Interface mutations in a nanobody designed against a Bacteroides glycosyltransferase

Target, a glycosyltransferase family 2 protein from Bacteroides: SPLISVIVPVYNAENYVAKTIDSVLDQTYRNFELILVDDGSEDQTKDILIKYASLHSRIKLICQSNQGQNRARETGANMAAGEYLFFLDADDLIKPLTLQALVDSSDNCRSDLVVSNIFL

Starting nanobody: QVQLVESGGGMVQPGGSLRLSCAASGFTFSDYNMSWVRRAPGKGPEWVSYITNDGSYTIYADSVKGRFTISRDNAKNTLYLQMNSLKPEDTALYYCARLANSDYGDWTYWGQGTQVTVSS

Here is the predicted structure of the unmutated complex.
């Protein structure tokens, strides 16, 4: 079972990030890490992320000054340990079978590349 | 080997006080942000409080603000939670959490906990 690194750049997402995180935690595929990159949020976002990181071993929180979404994705990717990367926006939800479907598709092609945009 | 050992729990009447300790060993304590987490009977874990590695920033769950104080002594490798004005709903197993440090590529780690029981 390959490790999937789910990377979520987060900025001022206090109203929706919890649902996004929950959708990852609810995945049927269990071999994942969730990397949350707080890009210098000014609202209650960071407090929400701290709560999740304190409660779930699969969650890693990285905090940085505001540098934009692409830089936050790069920060998360640089810390990722997974064989596959999956980029998820902080306001998107994924269905419970999303990660399993990615693994199943990759096994058929035997690819080390994961293209997150195919499913979002 | 990483260890987190909580102590200071016990039975107390409503309105009473307790001070919890979390003794850390097997890692550089001053490099890690820390949280207190609790698990009430029949419920999932609930985040309580957080403190940065240098102690400069603290946050609290709304349910404990003004009653609980998180602190740390990096010279003694110990995290504390001062609990005042205790209520029956504070009854729980309390454990400290060492949040993952991305510079080390590690994971959030929890102790085994200390029981706090508040009953009249």

The site comprised a target helix bearing Asp47, Ile50, Ser54 and Leu55, the following loop and strand through Ile62, and nearby Glu33 and Met79. The binder's CDR1, CDR2 and framework met the helix, while CDR3 reached across the strand. Numbering is sequential along each chain and follows no antibody scheme. All structures and outcomes were computed rather than measured, and real binding may differ.

Relative to the starting design, S102P gave a better predicted binder and was kept. Proline in CDR3 lay against target Ile62 and Met79, as serine had, while target Lys60 gained packing from binder Ala100 and a backbone hydrogen bond with binder Asp106. Proline's restricted backbone may have settled the loop along the strand.

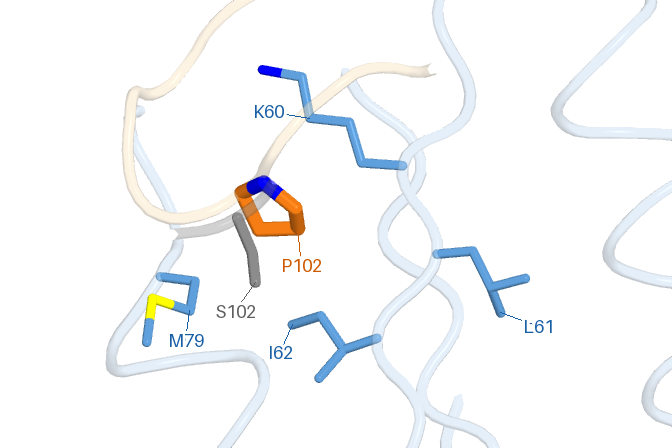
S102P is shown with target Lys60, Leu61, Ile62 and Met79, with the old side chain gray, the new one orange and target residues blue. Here and below, any dashes link polar atoms that lie close in one sampled model; only those that persist from model to model count as bonds in the text.

Predicted binding after Y50P and Y57L was far weaker. These CDR2 tyrosines had, respectively, rested against target Ile50 and hydrogen-bonded to target Asp47, and the variant could not be placed reliably. Leucine lacks a hydroxyl and proline can distort a strand, so either could have contributed.

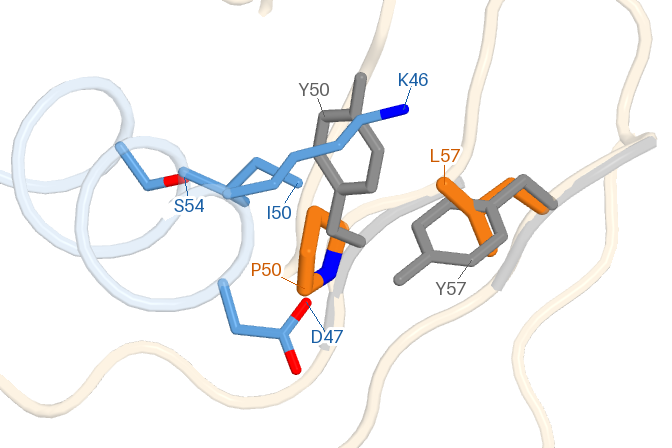
Y50P and Y57L are laid onto the earlier design's pose beside target Asp47 and Ile50.

L99A was a large computed regression from the best design so far. Leu99 in CDR3 had covered target Ala53 and Ser54, and no dependable binding mode emerged without it. Alanine was probably too short to fill the space against the helix.

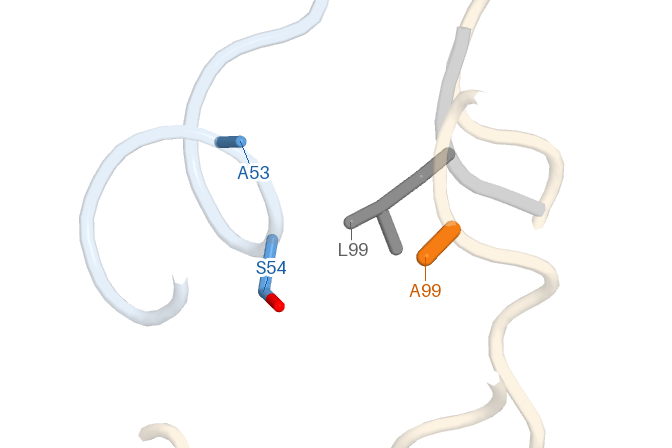
L99A is shown with target Ala53 and Ser54.

Expected affinity after W107P stood about level with that of the best design so far, and the mutation was not kept. The CDR3 tryptophan had contacted target Glu33, Arg58 and Lys60, whereas proline only grazed target Ser57, and binder Asp106 lost its backbone hydrogen bond. The contacts did not explain this tolerance.

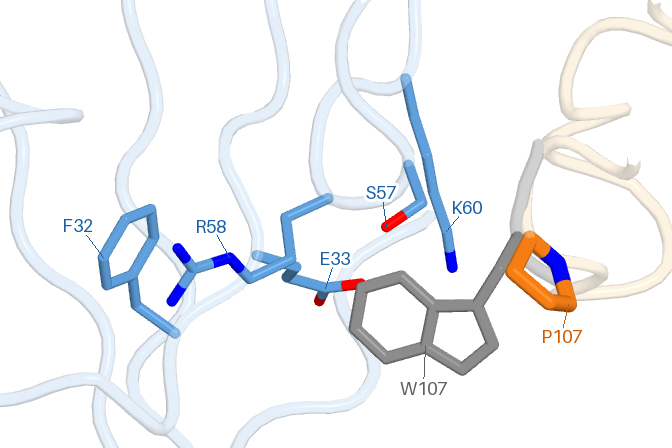
W107P is shown with target Glu33, Ser57, Arg58 and Lys60.

Carrying L99Y and G105N in CDR3, the nanobody was predicted to bind far more weakly. Tyr99 added a hydrogen bond to the backbone of target Ile50, and Asn105 one to target Lys60. However, binder Ser35 lost its bond to target Ser54, and binder Trp47 left target Ser54 and Leu55. The larger tyrosine may have wedged the helix away.

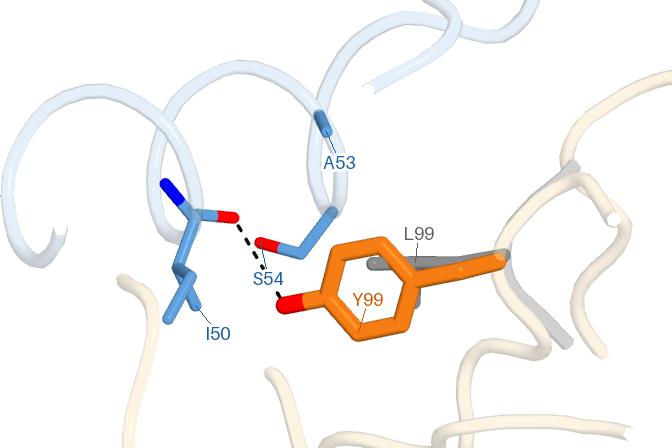
L99Y is shown with target Ile50, Ala53 and Ser54.

When Y50V and A100Y were introduced, modelled binding was greatly weakened. The original residues had touched target Ile50 and Lys60, respectively, and the variant's placement was uncertain. Lost aromatic surface in CDR2, crowding in CDR3, or both could have been responsible.

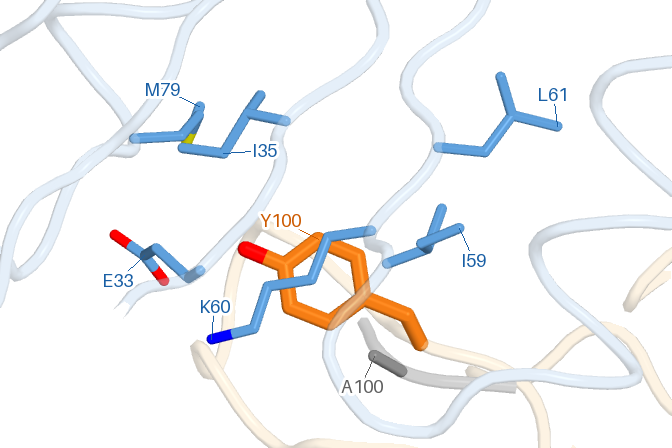
A100Y is laid onto the earlier design's pose near target Glu33, Lys60 and Leu61.

Relative to the best design so far, Y57A made a far poorer predicted binder. Alanine could not supply the CDR2 hydrogen bond to target Asp47, and no convincing complex formed. This single mutation suggested that the tyrosine's reach, hydroxyl or both mattered at this end of the helix.

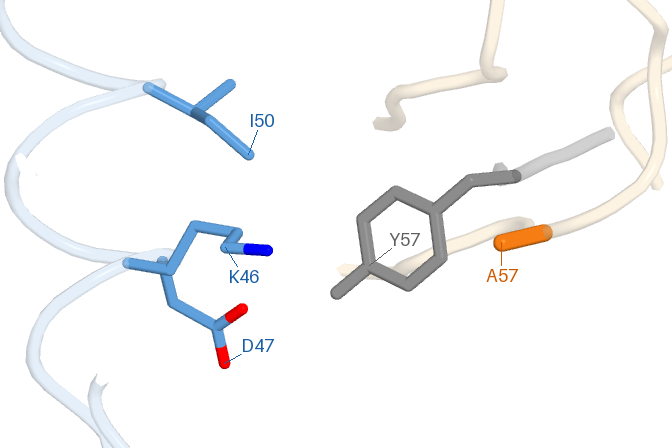
Y57A is shown with target Lys46, Asp47 and Ile50.

Computed binding after W107Y and T108V in CDR3 was weaker. The smaller Tyr107 retained target Lys60 but not Glu33 or Arg58. Val108 still touched target Ser57 but lacked threonine's hydrogen bond to the backbone of target Ala53, and binder Asp106 lost its backbone bond too. The earlier tolerance of W107P hinted at a cost from T108V, which was not tested alone.

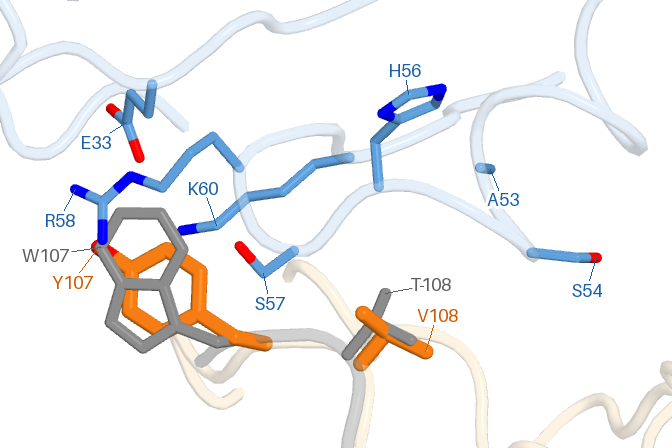
W107Y and T108V are shown with target Glu33, Ala53, Ser57, Arg58 and Lys60.

A97T with L99K was a large predicted regression. At the base of CDR3, Ala97 had brushed target Ser54 and Leu99 had covered target Ala53 and Ser54, but the variant had no well-defined position. Burying lysine's charge against these small, uncharged residues was a plausible cause, although Thr97 may have contributed.

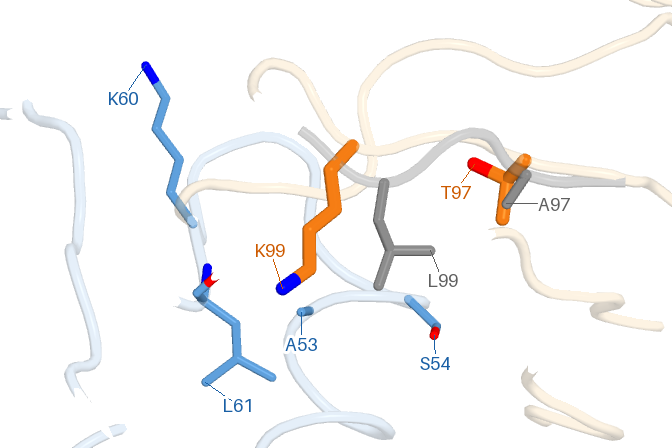
A97T and L99K are laid onto the earlier design's pose near target Ala53 and Ser54.

Predicted affinity after N33D and T52N stood above that of the best design so far, and both were carried forward. Neither position, in CDR1 and CDR2 respectively, made a persistent target contact before or after, so the contacts left the gain unexplained.

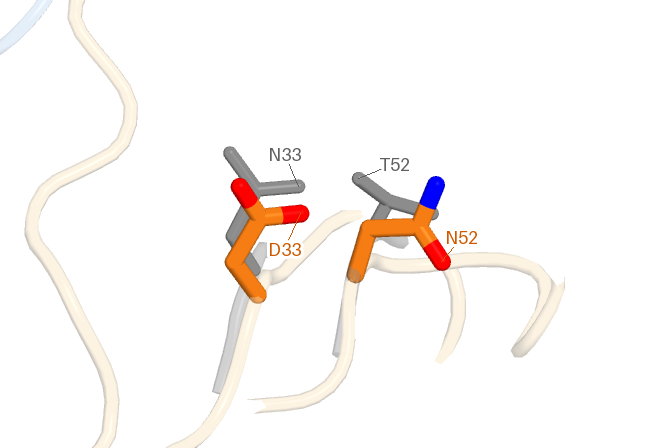
N33D and T52N are shown, with no target residue close enough to be drawn.

Carrying I59K and P102F, the nanobody was expected to be a weaker binder. Lys59 in CDR2 formed a salt bridge with target Asp47 but gave up target Ile50, while Phe102 added target Ile35 and Lys60 to proline's contacts. Binder Tyr57 lost its hydrogen bond and binder Leu99 its helix packing, losses that may have outweighed the additions.

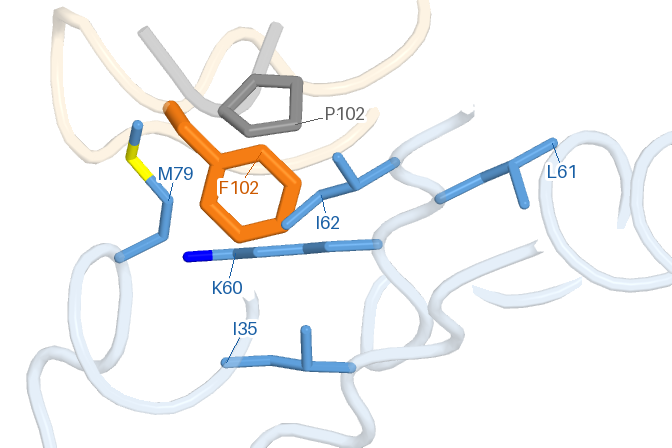
P102F is shown with target Ile35, Lys60, Ile62 and Met79.

When I59H was introduced alone, predicted binding was weakened. Histidine hydrogen-bonded to target Asp47 but lost isoleucine's contact with target Ile50, and binder Tyr57 again lost its bond to that aspartate. Both polar replacements thus appeared to compete with the tyrosine while sacrificing hydrophobic packing.

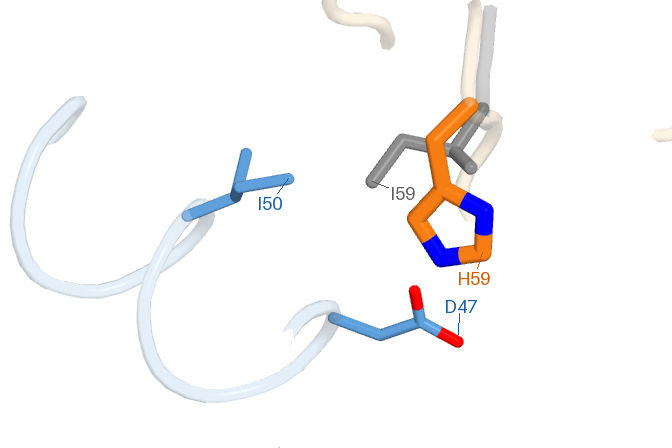
I59H is shown with target Asp47 and Ile50.

Relative to the best design so far, S35T and G105R made a poorer modelled binder. In CDR1, threonine replaced serine's hydrogen bond to target Ser54 with simple packing. Arg105 reached the backbone of target Asn78, where glycine had only skimmed target Lys60. That new hydrogen bond apparently did not compensate, and binder Leu99 also left target Ala53.

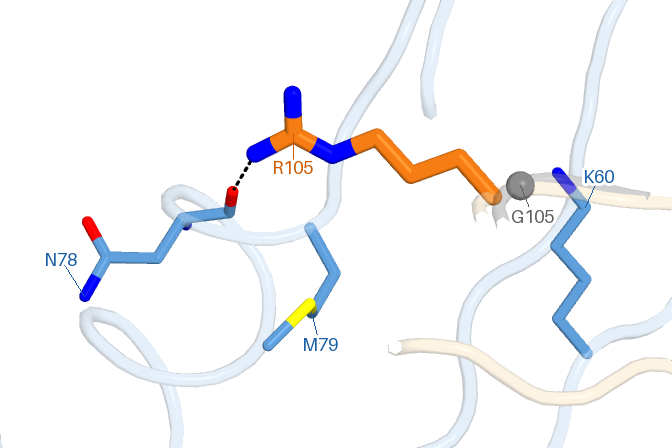
G105R is shown with target Lys60, Asn78 and Met79.

Predicted binding after D103W was about the same, and the mutation was not retained. Tryptophan in CDR3 lay against target Met79, which aspartate had scarcely reached, but covering this hydrophobic side chain brought no evident benefit.

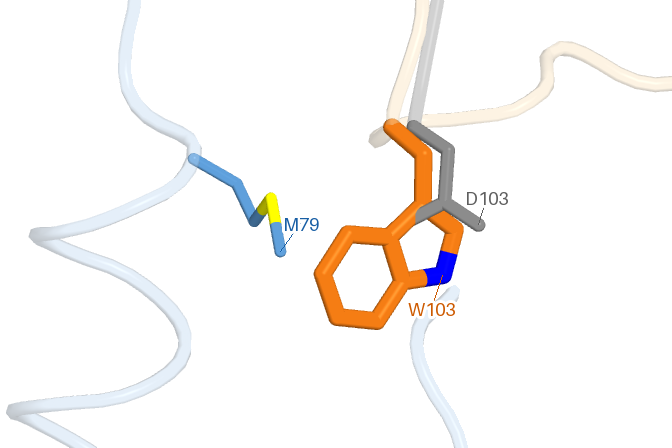
D103W is shown with target Met79.

A97I with D103Q was a computed improvement, and both were kept. Gln103 made fuller contact with target Met79, while Ile97, like alanine, only brushed target Ser54. Binder Leu99 and Trp110 lost contacts with that serine, and binder Trp107 left target Ser57. Isoleucine may have improved packing within the nanobody, but neither mutation was isolated.

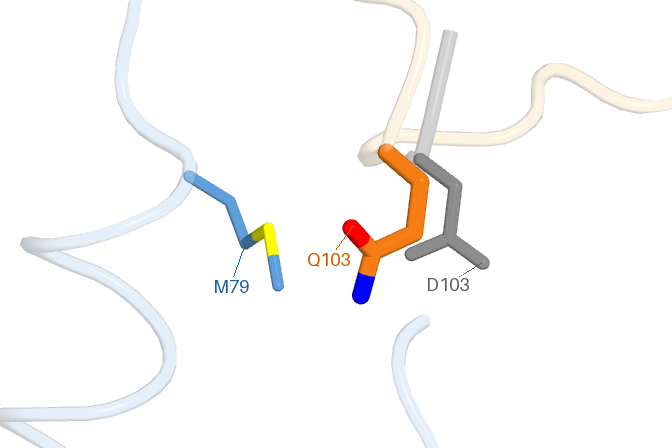
D103Q is shown with target Met79.

Modelled affinity after D106W stood below that of the best design so far. Tryptophan kept the backbone hydrogen bond to target Lys60 and added packing against target Ile35, Lys60, Ile62 and Met79. It seemed to displace its CDR3 neighbours, since Gln103 lost target Met79 and Trp107 lost target Glu33 and Arg58.

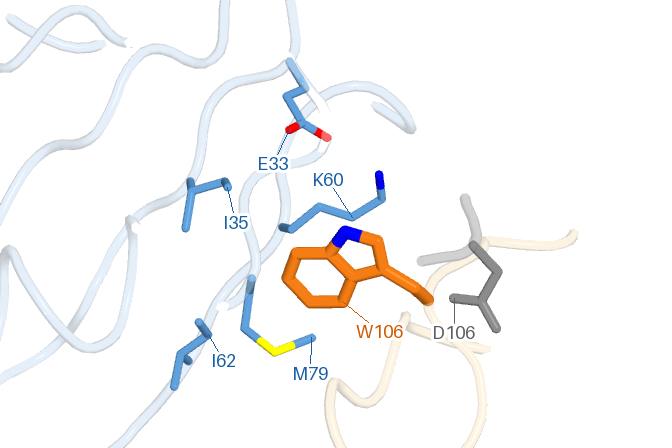
D106W is shown with target Glu33, Ile35, Lys60, Ile62 and Met79.

Carrying Y50R and Y57L, the nanobody was predicted to bind far more weakly. The tyrosines had together engaged target Lys46, Asp47 and Ile50, and no reliable arrangement replaced theirs. Arginine probably suited the hydrophobic isoleucine poorly, although losing binder Tyr57 might alone have sufficed.

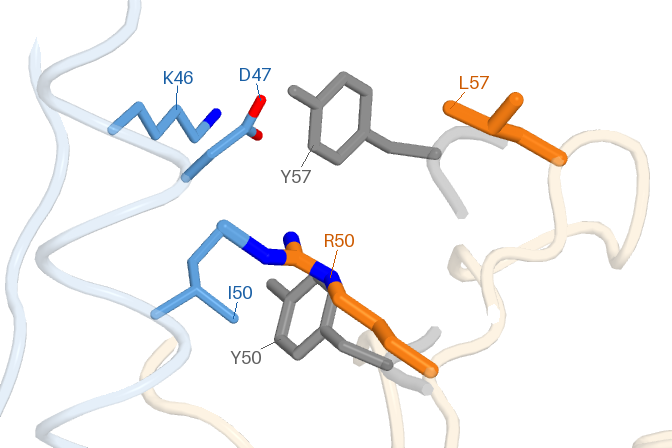
Y50R and Y57L are shown with target Lys46, Asp47 and Ile50.

When I97A and W107P were introduced, computed binding was weakened. Binder position 97 remained marginal to target Ser54, and Pro107 exchanged tryptophan's partners for target Ser57. Some helix contacts returned, but binder Pro102 lost target Met79 and binder Asp106 its backbone bond. Since W107P had earlier been neutral, this suggested a contribution from Ile97, though the surrounding sequence had changed.

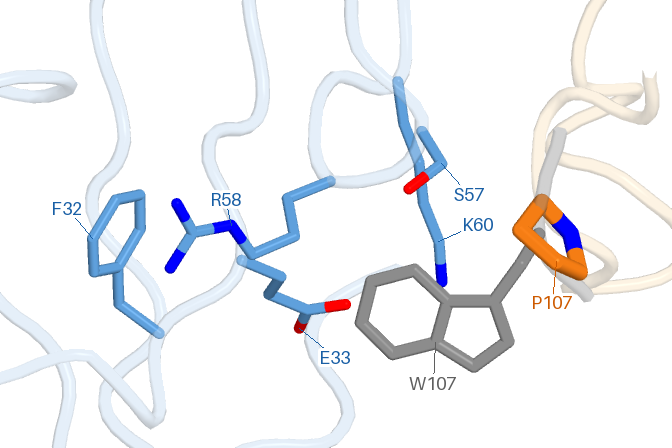
W107P is shown with target Glu33, Ser57, Arg58 and Lys60.

The best design overall carried N33D, T52N, A97I, S102P and D103Q. It was predicted to bind far better than the start, with a confidently modelled interface.

Final nanobody: QVQLVESGGGMVQPGGSLRLSCAASGFTFSDYDMSWVRRAPGKGPEWVSYINNDGSYTIYADSVKGRFTISRDNAKNTLYLQMNSLKPEDTALYYCIRLANPQYGDWTYWGQGTQVTVSS

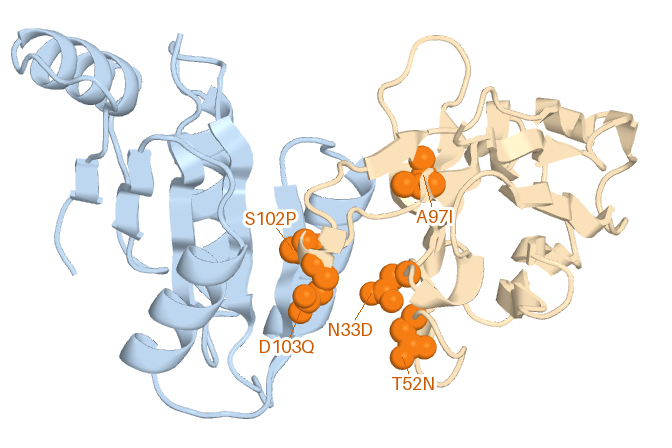
The final complex is shown with the target pale blue, the binder pale orange and side chains differing from the start as orange spheres.

Along the target helix, the predictions favored binder Tyr57 hydrogen-bonding to target Asp47, hydrophobic Ile59 against target Ile50, and a medium-sized aliphatic Leu99 nearby. Binder Tyr50 on target Ile50 and the small hydroxyl of binder Ser35 at target Ser54 also appeared important, though they were changed only in pairs. Framework Val37, Pro45, Trp47 and Trp110 surrounded target Leu55 and were never varied.

In CDR3, the predictions favored rigid Pro102 against target Ile62 and Met79, accompanied by small Ala100 and the Asp106 backbone at target Lys60. The binder pairs Ile97 with Gln103 and Asp33 with Asn52 were also favored. The predictions argued against shortening Tyr57 or Leu99, placing polar residues at binder position 59, and adding bulk that gained contacts at the expense of its neighbours.